Student: How does a nanobody grip a site where greasy side chains sit among charged ones and backbone groups that need hydrogen bonds? That is the problem posed by nucleoside diphosphate kinase 1 from flowering plants.

The target is: MEQTFIMIKPDGVQRGLVGDLISRFEKRGFFLRGLKLITVERSFAEKHYEDLSAKPFFAGLVEYIISGPVVAMVWEGKNIVSTGRKMIGATNPSNAEPGTIRADFAIEVGR

The starting nanobody is: QVQLQESGGGLVQAGGSLRLSCAASGSISSFIAMGWYRQAPGKEREFVAGILIVDVTKYADSVKGRFTISRDNAKNTVYLQMNSLKPEDTAVYYCAVGGLLRGWGYTLSNLPPDYWGQGTQVTVSS

Folding the sequences together gives this model.
């Protein structure tokens, strides 16, 4: 059985969508193996994204990721990497298949 | 800025054990992923073991059942217990930490670290 790491970014947490993501994954027969609510420190975000530090959006990206808590999770299940991506949907919510998390809730993901 | 300092390497006979330690200059409770990599002469650096902030662990197939990764948040330290050592385990072992995933489907074995230690030599003689 595969495992994958999934992180709900601050906008998804602030909108109260953590429970819906968990419910959809459990109903699909996947198993939650770990979950933690964490706050990303600025210095850590700046280091992690340092290869983008010359880009005009860098400061906004750092401010976004530290703007509130994130939920870190590990899920386990057969084909969970590919299936989980399909369930979450396309990066642009307008292009996501109906019934996916991104399409149903228009969740912002980092670009 | 985080600095990582490995210790516990050395020379050991085949079948023996070593415990590597990695002391961090800052709190490790903020890191999503922590792990060990190794590089033998003439080889590319390879993943050995990793531990997520949620205590899920992953091991390279070559070390499963012989190596155990753990952490002690109070001491800001990550450990690698290496048992039943073989000559092919000879390498420089690097501690590495990272935290933020940029996408979906990443595992510990393919997550690029943000910080690296300087490495510690492990030599297993026959």
């Amino acid at each position: 059985m595969e495992q994958t790491f999934i992180m709900i970014k601050p906008d998804g947490v602030q909108r109260g969508l953590v429970g819906d993501l968990i419910s959809r994954f459990e109903k699909r027969g996947f198993f939650l193996r770990g979950l933690k609510l964490i706050t990303v420190e600025r210095s850590f975000a700046e280091k992690h994204y340092e290869d983008l530090s010359a880009k005009p959006f860098f400061a906004g990206l750092v401010e976004y990721i530290i703007s509130g808590p994130v939920v870190a999770m590990v899920w386990e299940g057969k084909n969970i990497v590919s299936t989980g991506r399909k369930m979450i949907g396309a990066t642009n919510p307008s292009n996501a298949e109906p019934g996916t998390i991104r399409a149903d809730f228009a969740i912002e993901v980092g670009r | 800025q985080v600095q990582l300092q490995e210790s516990g390497g050395g020379l050991v006979q085949a079948g023996g054990s070593l415990r590597l330690s990695c002391a961090a200059s800052g709190s490790i409770s903020s890191f999503i992923a922590m792990g060990w990599y190794r590089q033998a002469p003439g080889k590319e650096r390879e993943f050995v073991a990793g531990i997520l902030i949620v205590d899920v662990t992953k091991y390279a197939d070559s070390v499963k059942g012989r190596f155990t990764i753990s952490r002690d948040n109070a001491k800001n330290t990550v450990y690698l217990q290496m048992n039943s050592l073989k000559p092919e385990d000879t390498a420089v072992y690097y501690c590495a930490v990272g935290g933020l995933l940029r996408g979906w489907g990443y595992t510990l074995s393919n997550l690029p670290p943000d910080y690296w230690g300087q490495g510690t030599q492990v030599t297993v003689s026959s």

Tutor: It has to match both shape and polarity. Every structure here is computed, and each effect on binding comes from calculation rather than experiment. Residues are numbered sequentially along each chain, with no antibody numbering scheme.

Student: Take I32F, L100Q and W104Q together. The binder's Ile32 in CDR1 touches the target's Phe5 and Ile38. In CDR3, Leu100 grazes Met7, Phe44 and His48, and Trp104 rests against Ile6, Arg85 and Ile88. What happens?

Tutor: Predicted binding is essentially unchanged, so the start remains the running best. Phe32 meets the target's Met7 and Ile38, while both glutamines make only glancing contact. Gains and losses may cancel.

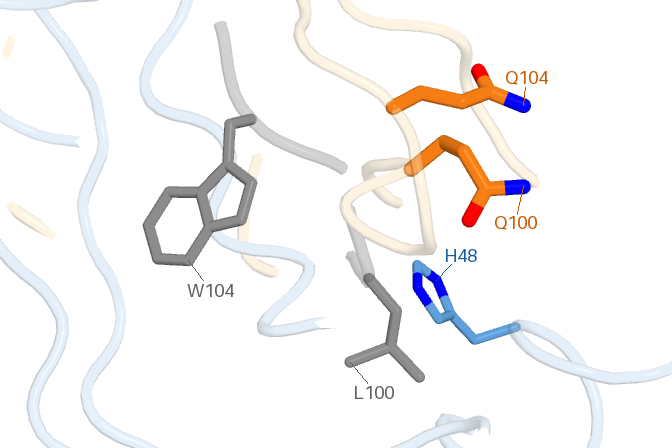
W104Q and L100Q near the target's His48, with the old binder overlaid on the new pose; old side chains are gray, new ones orange and target residues blue. Only one of the repeated predictions is pictured each time, with dashes for its possible hydrogen bonds; the discussion ignores those that don't recur across predictions.

Student: What about L101V in CDR3, where the leucine only brushes the target's Met7 and His48?

Tutor: Predicted binding is improved, and this becomes the running best. Val101 sits against the target's Phe5 and Met7, and the binder's Leu100, Leu111 and Asp114 gain contacts too. The shorter side chain probably lets the loop settle closer.

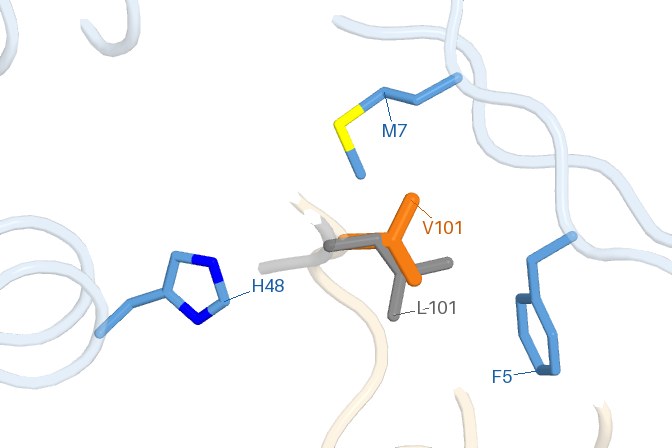
L101V with the target's Phe5, Met7 and His48.

Student: And the same change next door, L100V? Leu100 now touches the target's Met7, Val40, Phe44 and His48.

Tutor: That reduces predicted binding, so leucine stays. Val100 gains a backbone hydrogen bond to the target's His48 but loses Met7, and the binder's Trp104 loses a hydrogen bond to Val81. Valine seems too short here.

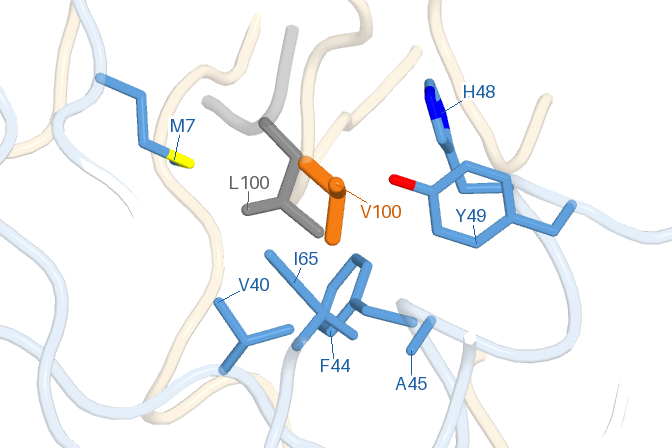
L100V among target residues including Met7, Val40, Phe44 and His48.

Student: Consider L52V, G99D and W104V. Leu52 in CDR2 touches the target's Phe5 and Val74, and Gly99 in CDR3 skims Phe5 and Met7. Trp104 contacts Thr4, Ile6, Phe25, Val81, Gly84, Arg85 and Ile88.

Tutor: Predicted binding is greatly reduced, and the variant is dropped. No reliable pose emerges. Shrinking two hydrophobic residues or placing a charge beside a greasy patch could each be costly.

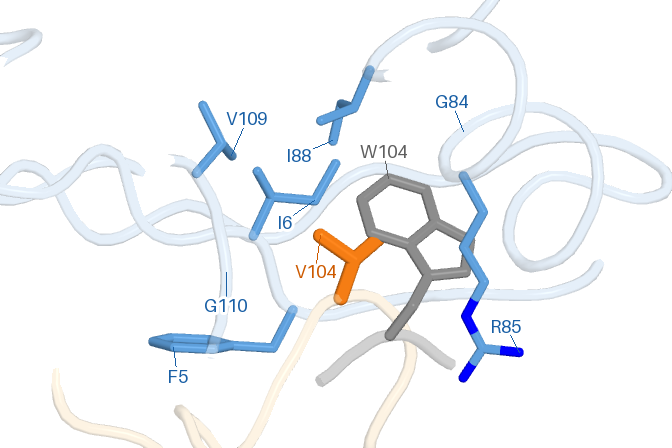
W104V with target residues including Ile6, Gly84, Arg85 and Ile88.

Student: What does G105M do? This CDR3 glycine makes just a backbone hydrogen bond to the target's Thr4.

Tutor: It improves predicted binding and is carried forward. Met105 lies against the target's Thr4, Ile6, Val81, Gly84, Arg85 and Ile88, where the binder's Trp104 used to sit. Trp104 now pairs its backbone with Met7, and the binder's Val101 and Arg102 make backbone hydrogen bonds to Lys9. Flexible, nonpolar methionine apparently fills the pocket and resets the loop.

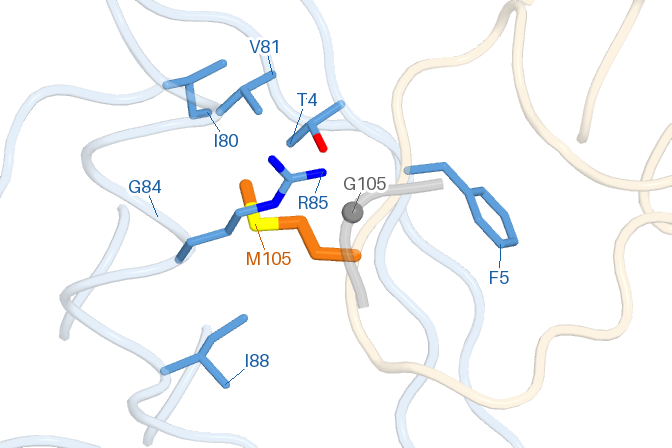
G105M near the target's Thr4, Val81, Gly84, Arg85 and Ile88, with the old binder overlaid on the new pose.

Student: Now V54D, L100W and W104F. Val54 in CDR2 touches the target's Gly34, and Leu100 contacts Met7, Val40, Phe44, His48 and Ile65. Trp104, besides pairing with Met7, meets the target's Leu21, Ile88, Ile101, Arg102 and Ile107.

Tutor: Predicted binding is sharply reduced, and none is kept. The model finds no dependable pose. Tryptophan may crowd position 100, or aspartate may be hard to bury, but the causes cannot be separated.

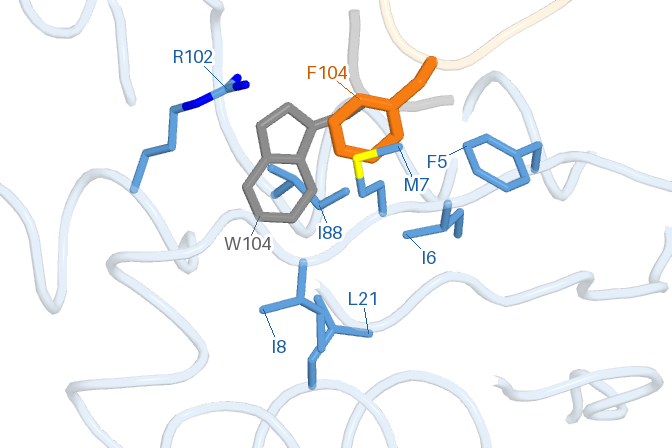
W104F near the target's Ile6, Met7, Leu21, Ile88 and Arg102.

Student: How about L100H alone? The leucine has those same five partners, plus a backbone hydrogen bond to the target's His48.

Tutor: Predicted binding is greatly reduced, so the running best stands. His100 touches only the target's His48, and the binder's Arg71 ends up near the like-charged Lys36. A polar ring probably suits this largely hydrophobic hollow poorly.

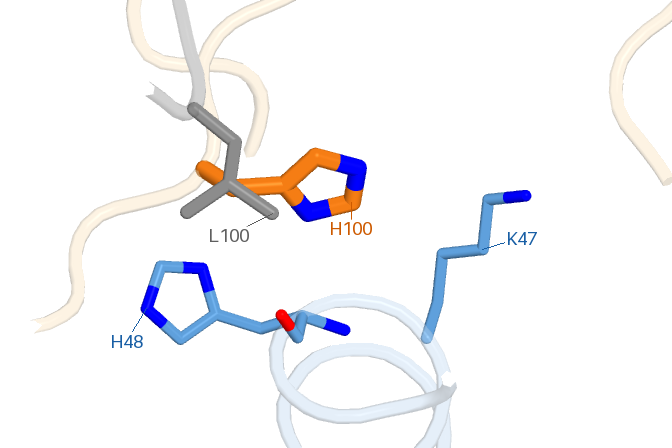
L100H beside the target's Lys47 and His48, with the old binder overlaid on the new pose.

Student: Take G103D, Y106I and L111S, all in CDR3. Gly103 grazes the target's Lys9, Tyr106 makes backbone hydrogen bonds to Thr4 and Phe5, and Leu111 leans on Phe5.

Tutor: With these, predicted binding is reduced, and they are discarded. The pose shifts, and none of the new residues holds a steady contact. Losing the backbone pairing and the cover over the target's Phe5 plausibly loosens the loop.

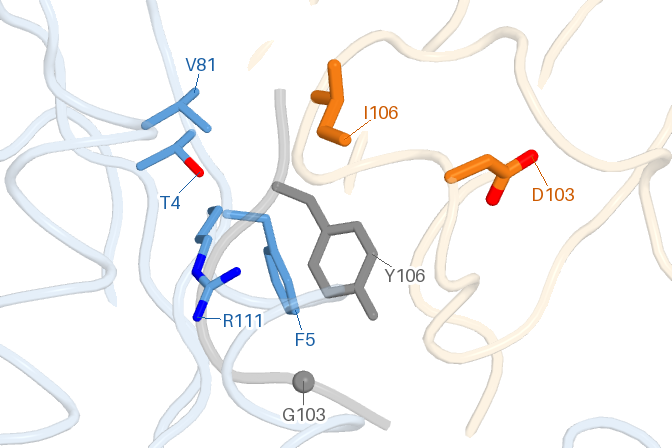
Y106I and G103D with the target's Thr4, Phe5, Val81 and Arg111.

Student: What of L100H, Y106Q and Y115E? Leu100 fills its hollow, Tyr106 bonds to the target's Thr4 and Phe5, and Tyr115 in CDR3 rests on Phe44 and Lys47.

Tutor: Predicted binding is reduced, leaving the running best in place. Gln106 preserves the backbone bonds, Glu115 forms a salt bridge with the target's Lys47, and His100 turns to Lys47 and His48. The new polar contacts seem not to repay the lost hydrophobic ones.

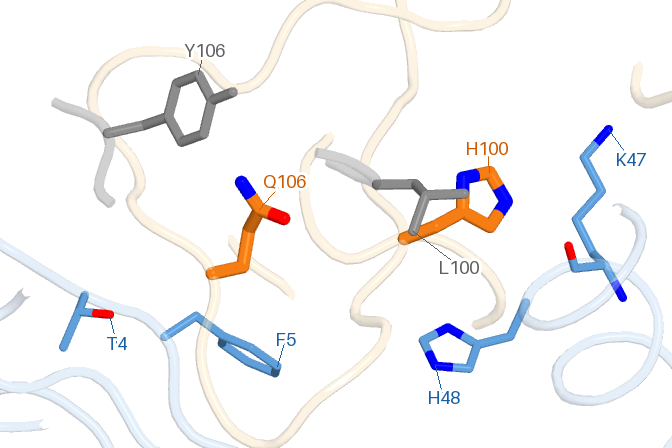
L100H and Y106Q with the target's Thr4, Phe5, Lys47 and His48, the old binder overlaid on the new pose.

Student: And I53V with W104Y? Ile53 in CDR2 touches the target's Lys36 and Ile38, while Trp104 pairs with Met7 and contacts the patch around Leu21 and Ile88.

Tutor: Predicted binding is improved, and both join the running best. Val53 keeps its partners, and Tyr104 keeps the backbone bond but not the side-chain contacts. The binder's Ser30, Ile32 and Val54 gain the target's Glu41, Met7 and Ala72, respectively. The whole binder may seat better, though neither change can be credited alone.

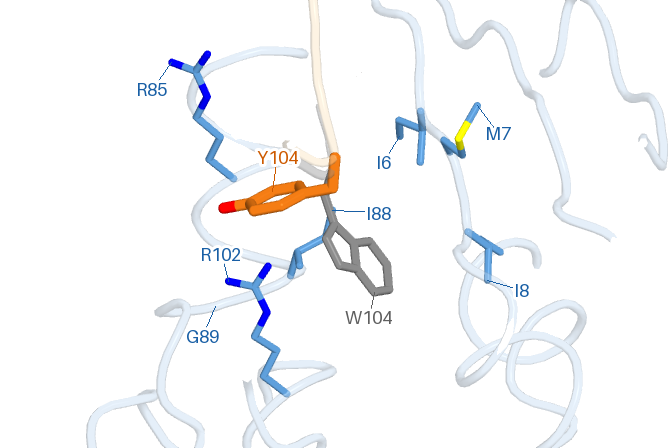
W104Y near the target's Ile6, Met7, Ile88 and Arg102.

Student: Consider Y106V, L108Q and L111V in CDR3. Tyr106 bonds to the target's Thr4 and Phe5, Leu108 touches Gln3 and Thr4, and Leu111 touches Phe5.

Tutor: This set reduces predicted binding and is left behind. Both valines contact the target's Phe5 and the backbone bonds survive, but Gln108 hardly reaches Gln3. That loss may contribute, as may the binder's Phe31 leaving Phe44.

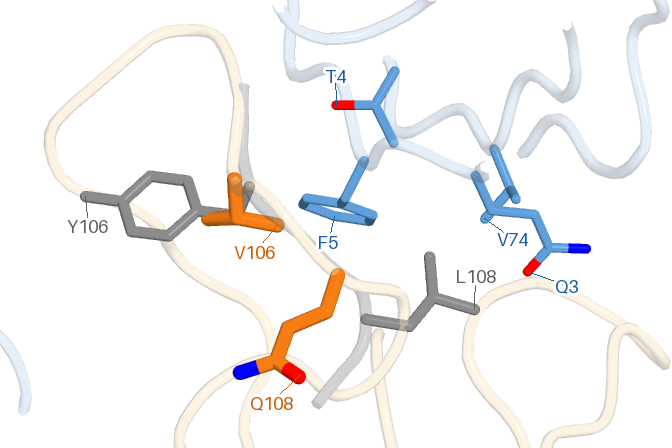
Y106V and L108Q with the target's Gln3, Thr4, Phe5 and Val74.

Student: What about G103A, where the glycine just skims the target's Lys9?

Tutor: Predicted binding is reduced, so glycine stays. The alanine finds no lasting contact, and the binder's Ile32 and Leu100 lose the target's Ile38 and Phe44, respectively. Local contacts explain little; the loop may need glycine's backbone freedom.

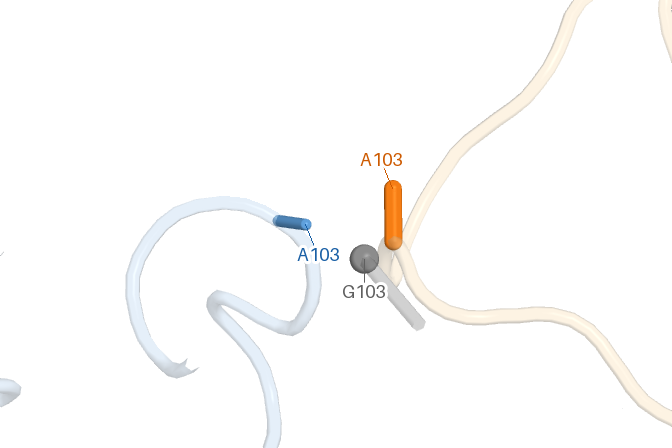
The binder's G103A change beside the target's own Ala103.

Student: How does L100H fare on the present running best? Leu100 still touches the target's Met7, Val40, Phe44, His48 and Ile65.

Tutor: Predicted binding is reduced, and leucine is retained. His100 contacts the target's Lys9, Val40, His48, Tyr49 and Ile65, with a backbone bond to His48, but misses Met7 and Phe44. The kind of contact seems to matter more than the amount.

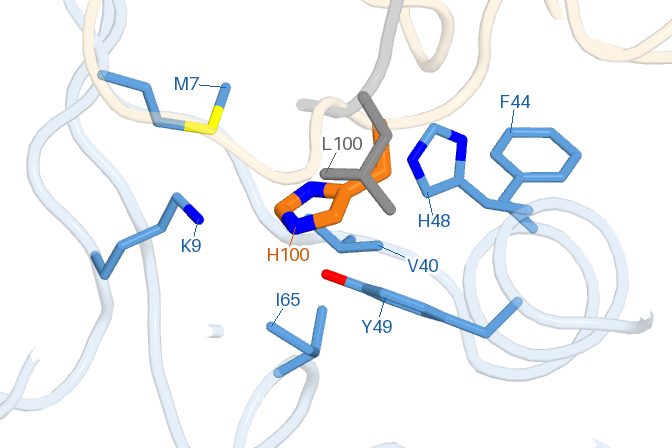
L100H among the target's Met7, Lys9, Val40, Phe44, His48, Tyr49 and Ile65.

Student: And I32L together with L100H? Ile32 spans the target's Phe5, Met7 and Ile38, and Leu100 sits as before.

Tutor: Predicted binding is greatly reduced, and the pair is dropped. Leu32 keeps only the target's Phe5, while His100 touches His48, Tyr49 and Ile65. Since histidine alone costs less, I32L probably adds to the loss by further uncovering Met7.

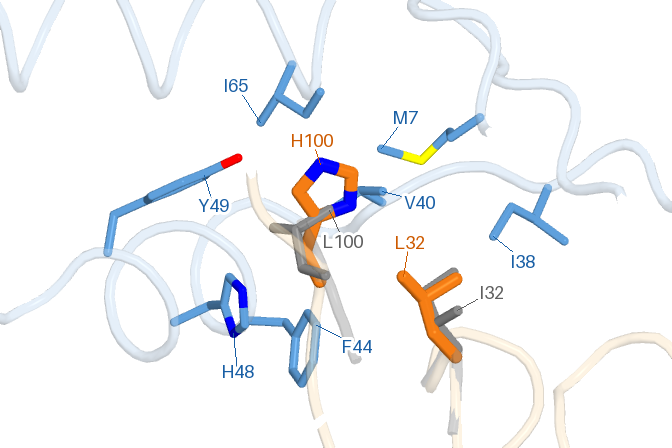
L100H and I32L near the target's Met7, Ile38, His48, Tyr49 and Ile65.

Student: Take V54T, G99L and L108T. Val54 touches the target's Gly34, Leu35, Lys36 and Ala72, Gly99 grazes Phe44, and Leu108 meets Gln3 and Thr4.

Tutor: Predicted binding is improved, giving a new running best. Leu99 reaches the target's Phe44 and Lys47, Thr54 keeps every partner except Lys36, and Thr108 keeps both. The binder's Arg71 also no longer sits near Lys36. Added hydrophobic contact and less repulsion could both help, but no change is isolated.

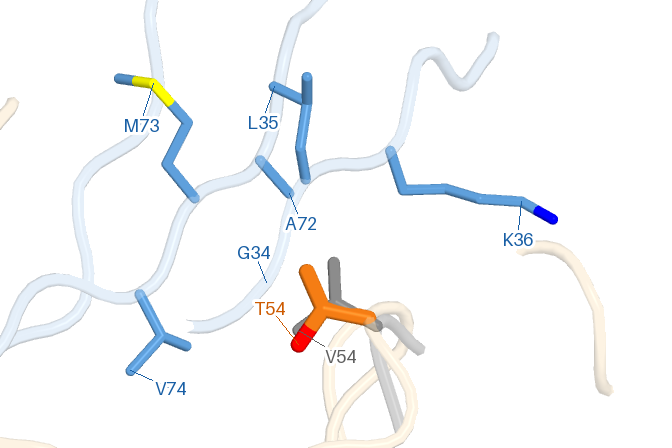
V54T with target residues including Gly34, Leu35, Lys36 and Ala72.

Student: What about S30N, F31L and L100H? Ser30 and Phe31 in CDR1 both touch the target's Phe44, and Leu100 contacts Met7, Val40, His48, Tyr49 and Ile65.

Tutor: Predicted binding is severely reduced, and the variant is set aside. It has no trustworthy pose. Histidine at 100 is already unfavorable, and disturbing the contacts with the target's Phe44 may compound that.

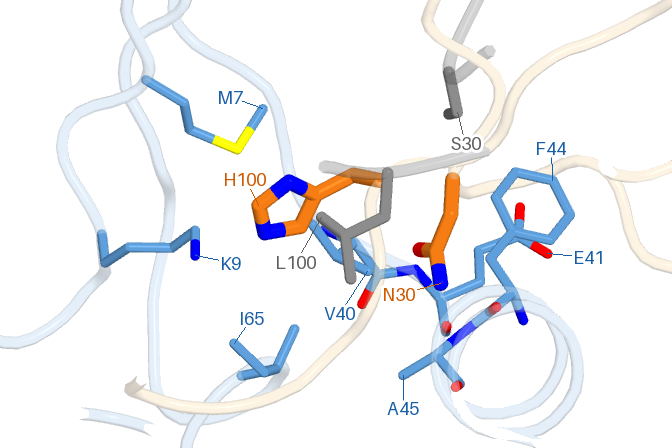
L100H and S30N near the target's Met7, Val40, Glu41 and Phe44, with the variant overlaid on the earlier design's pose.

Student: Which design is best overall?

Tutor: The one carrying I53V, V54T, G99L, L101V, W104Y, G105M and L108T. Its predicted binding is greatly improved over the start, and its interface is modelled with confidence.

Its sequence is: QVQLQESGGGLVQAGGSLRLSCAASGSISSFIAMGWYRQAPGKEREFVAGILVTDVTKYADSVKGRFTISRDNAKNTVYLQMNSLKPEDTAVYYCAVGLLVRGYMYTTSNLPPDYWGQGTQVTVSS

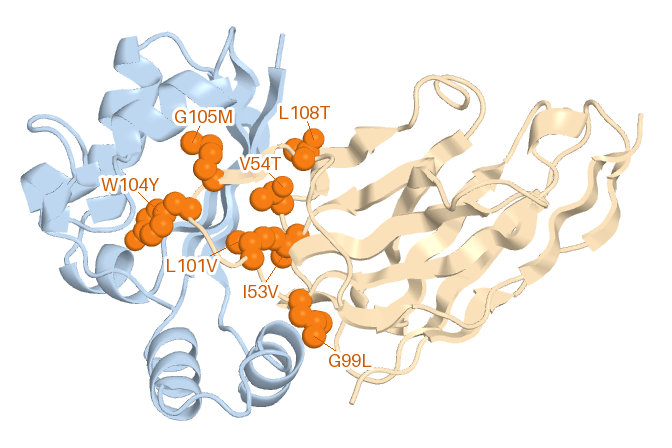
The final complex, target pale blue and binder pale orange, with side chains that differ from the start as orange spheres.

Student: So what does this target want from a binder?

Tutor: The predictions favor a CDR3 that combines hydrophobic fit with backbone pairing. The clearest preferences are leucine at 100 in the hollow by the target's Met7, compact valine at 101 against Phe5 and Met7, methionine at 105 between Ile6 and Ile88, and glycine at 103. The binder's Tyr104 and Tyr106 pair their backbones with the target's Met7 and Phe5, while its Arg102 forms a salt bridge with Asp51.

Around that core, with less direct evidence, they favor the binder's nonpolar Ile32 and Leu111 over the target's Phe5, Phe31 and Leu99 against Phe44, and small threonines at 54 and 108. They disfavor histidine or valine at 100, alanine at 103, and trading hydrophobic contact for polar bonds. Every variant that introduces an acidic residue also fares worse, though always alongside other changes.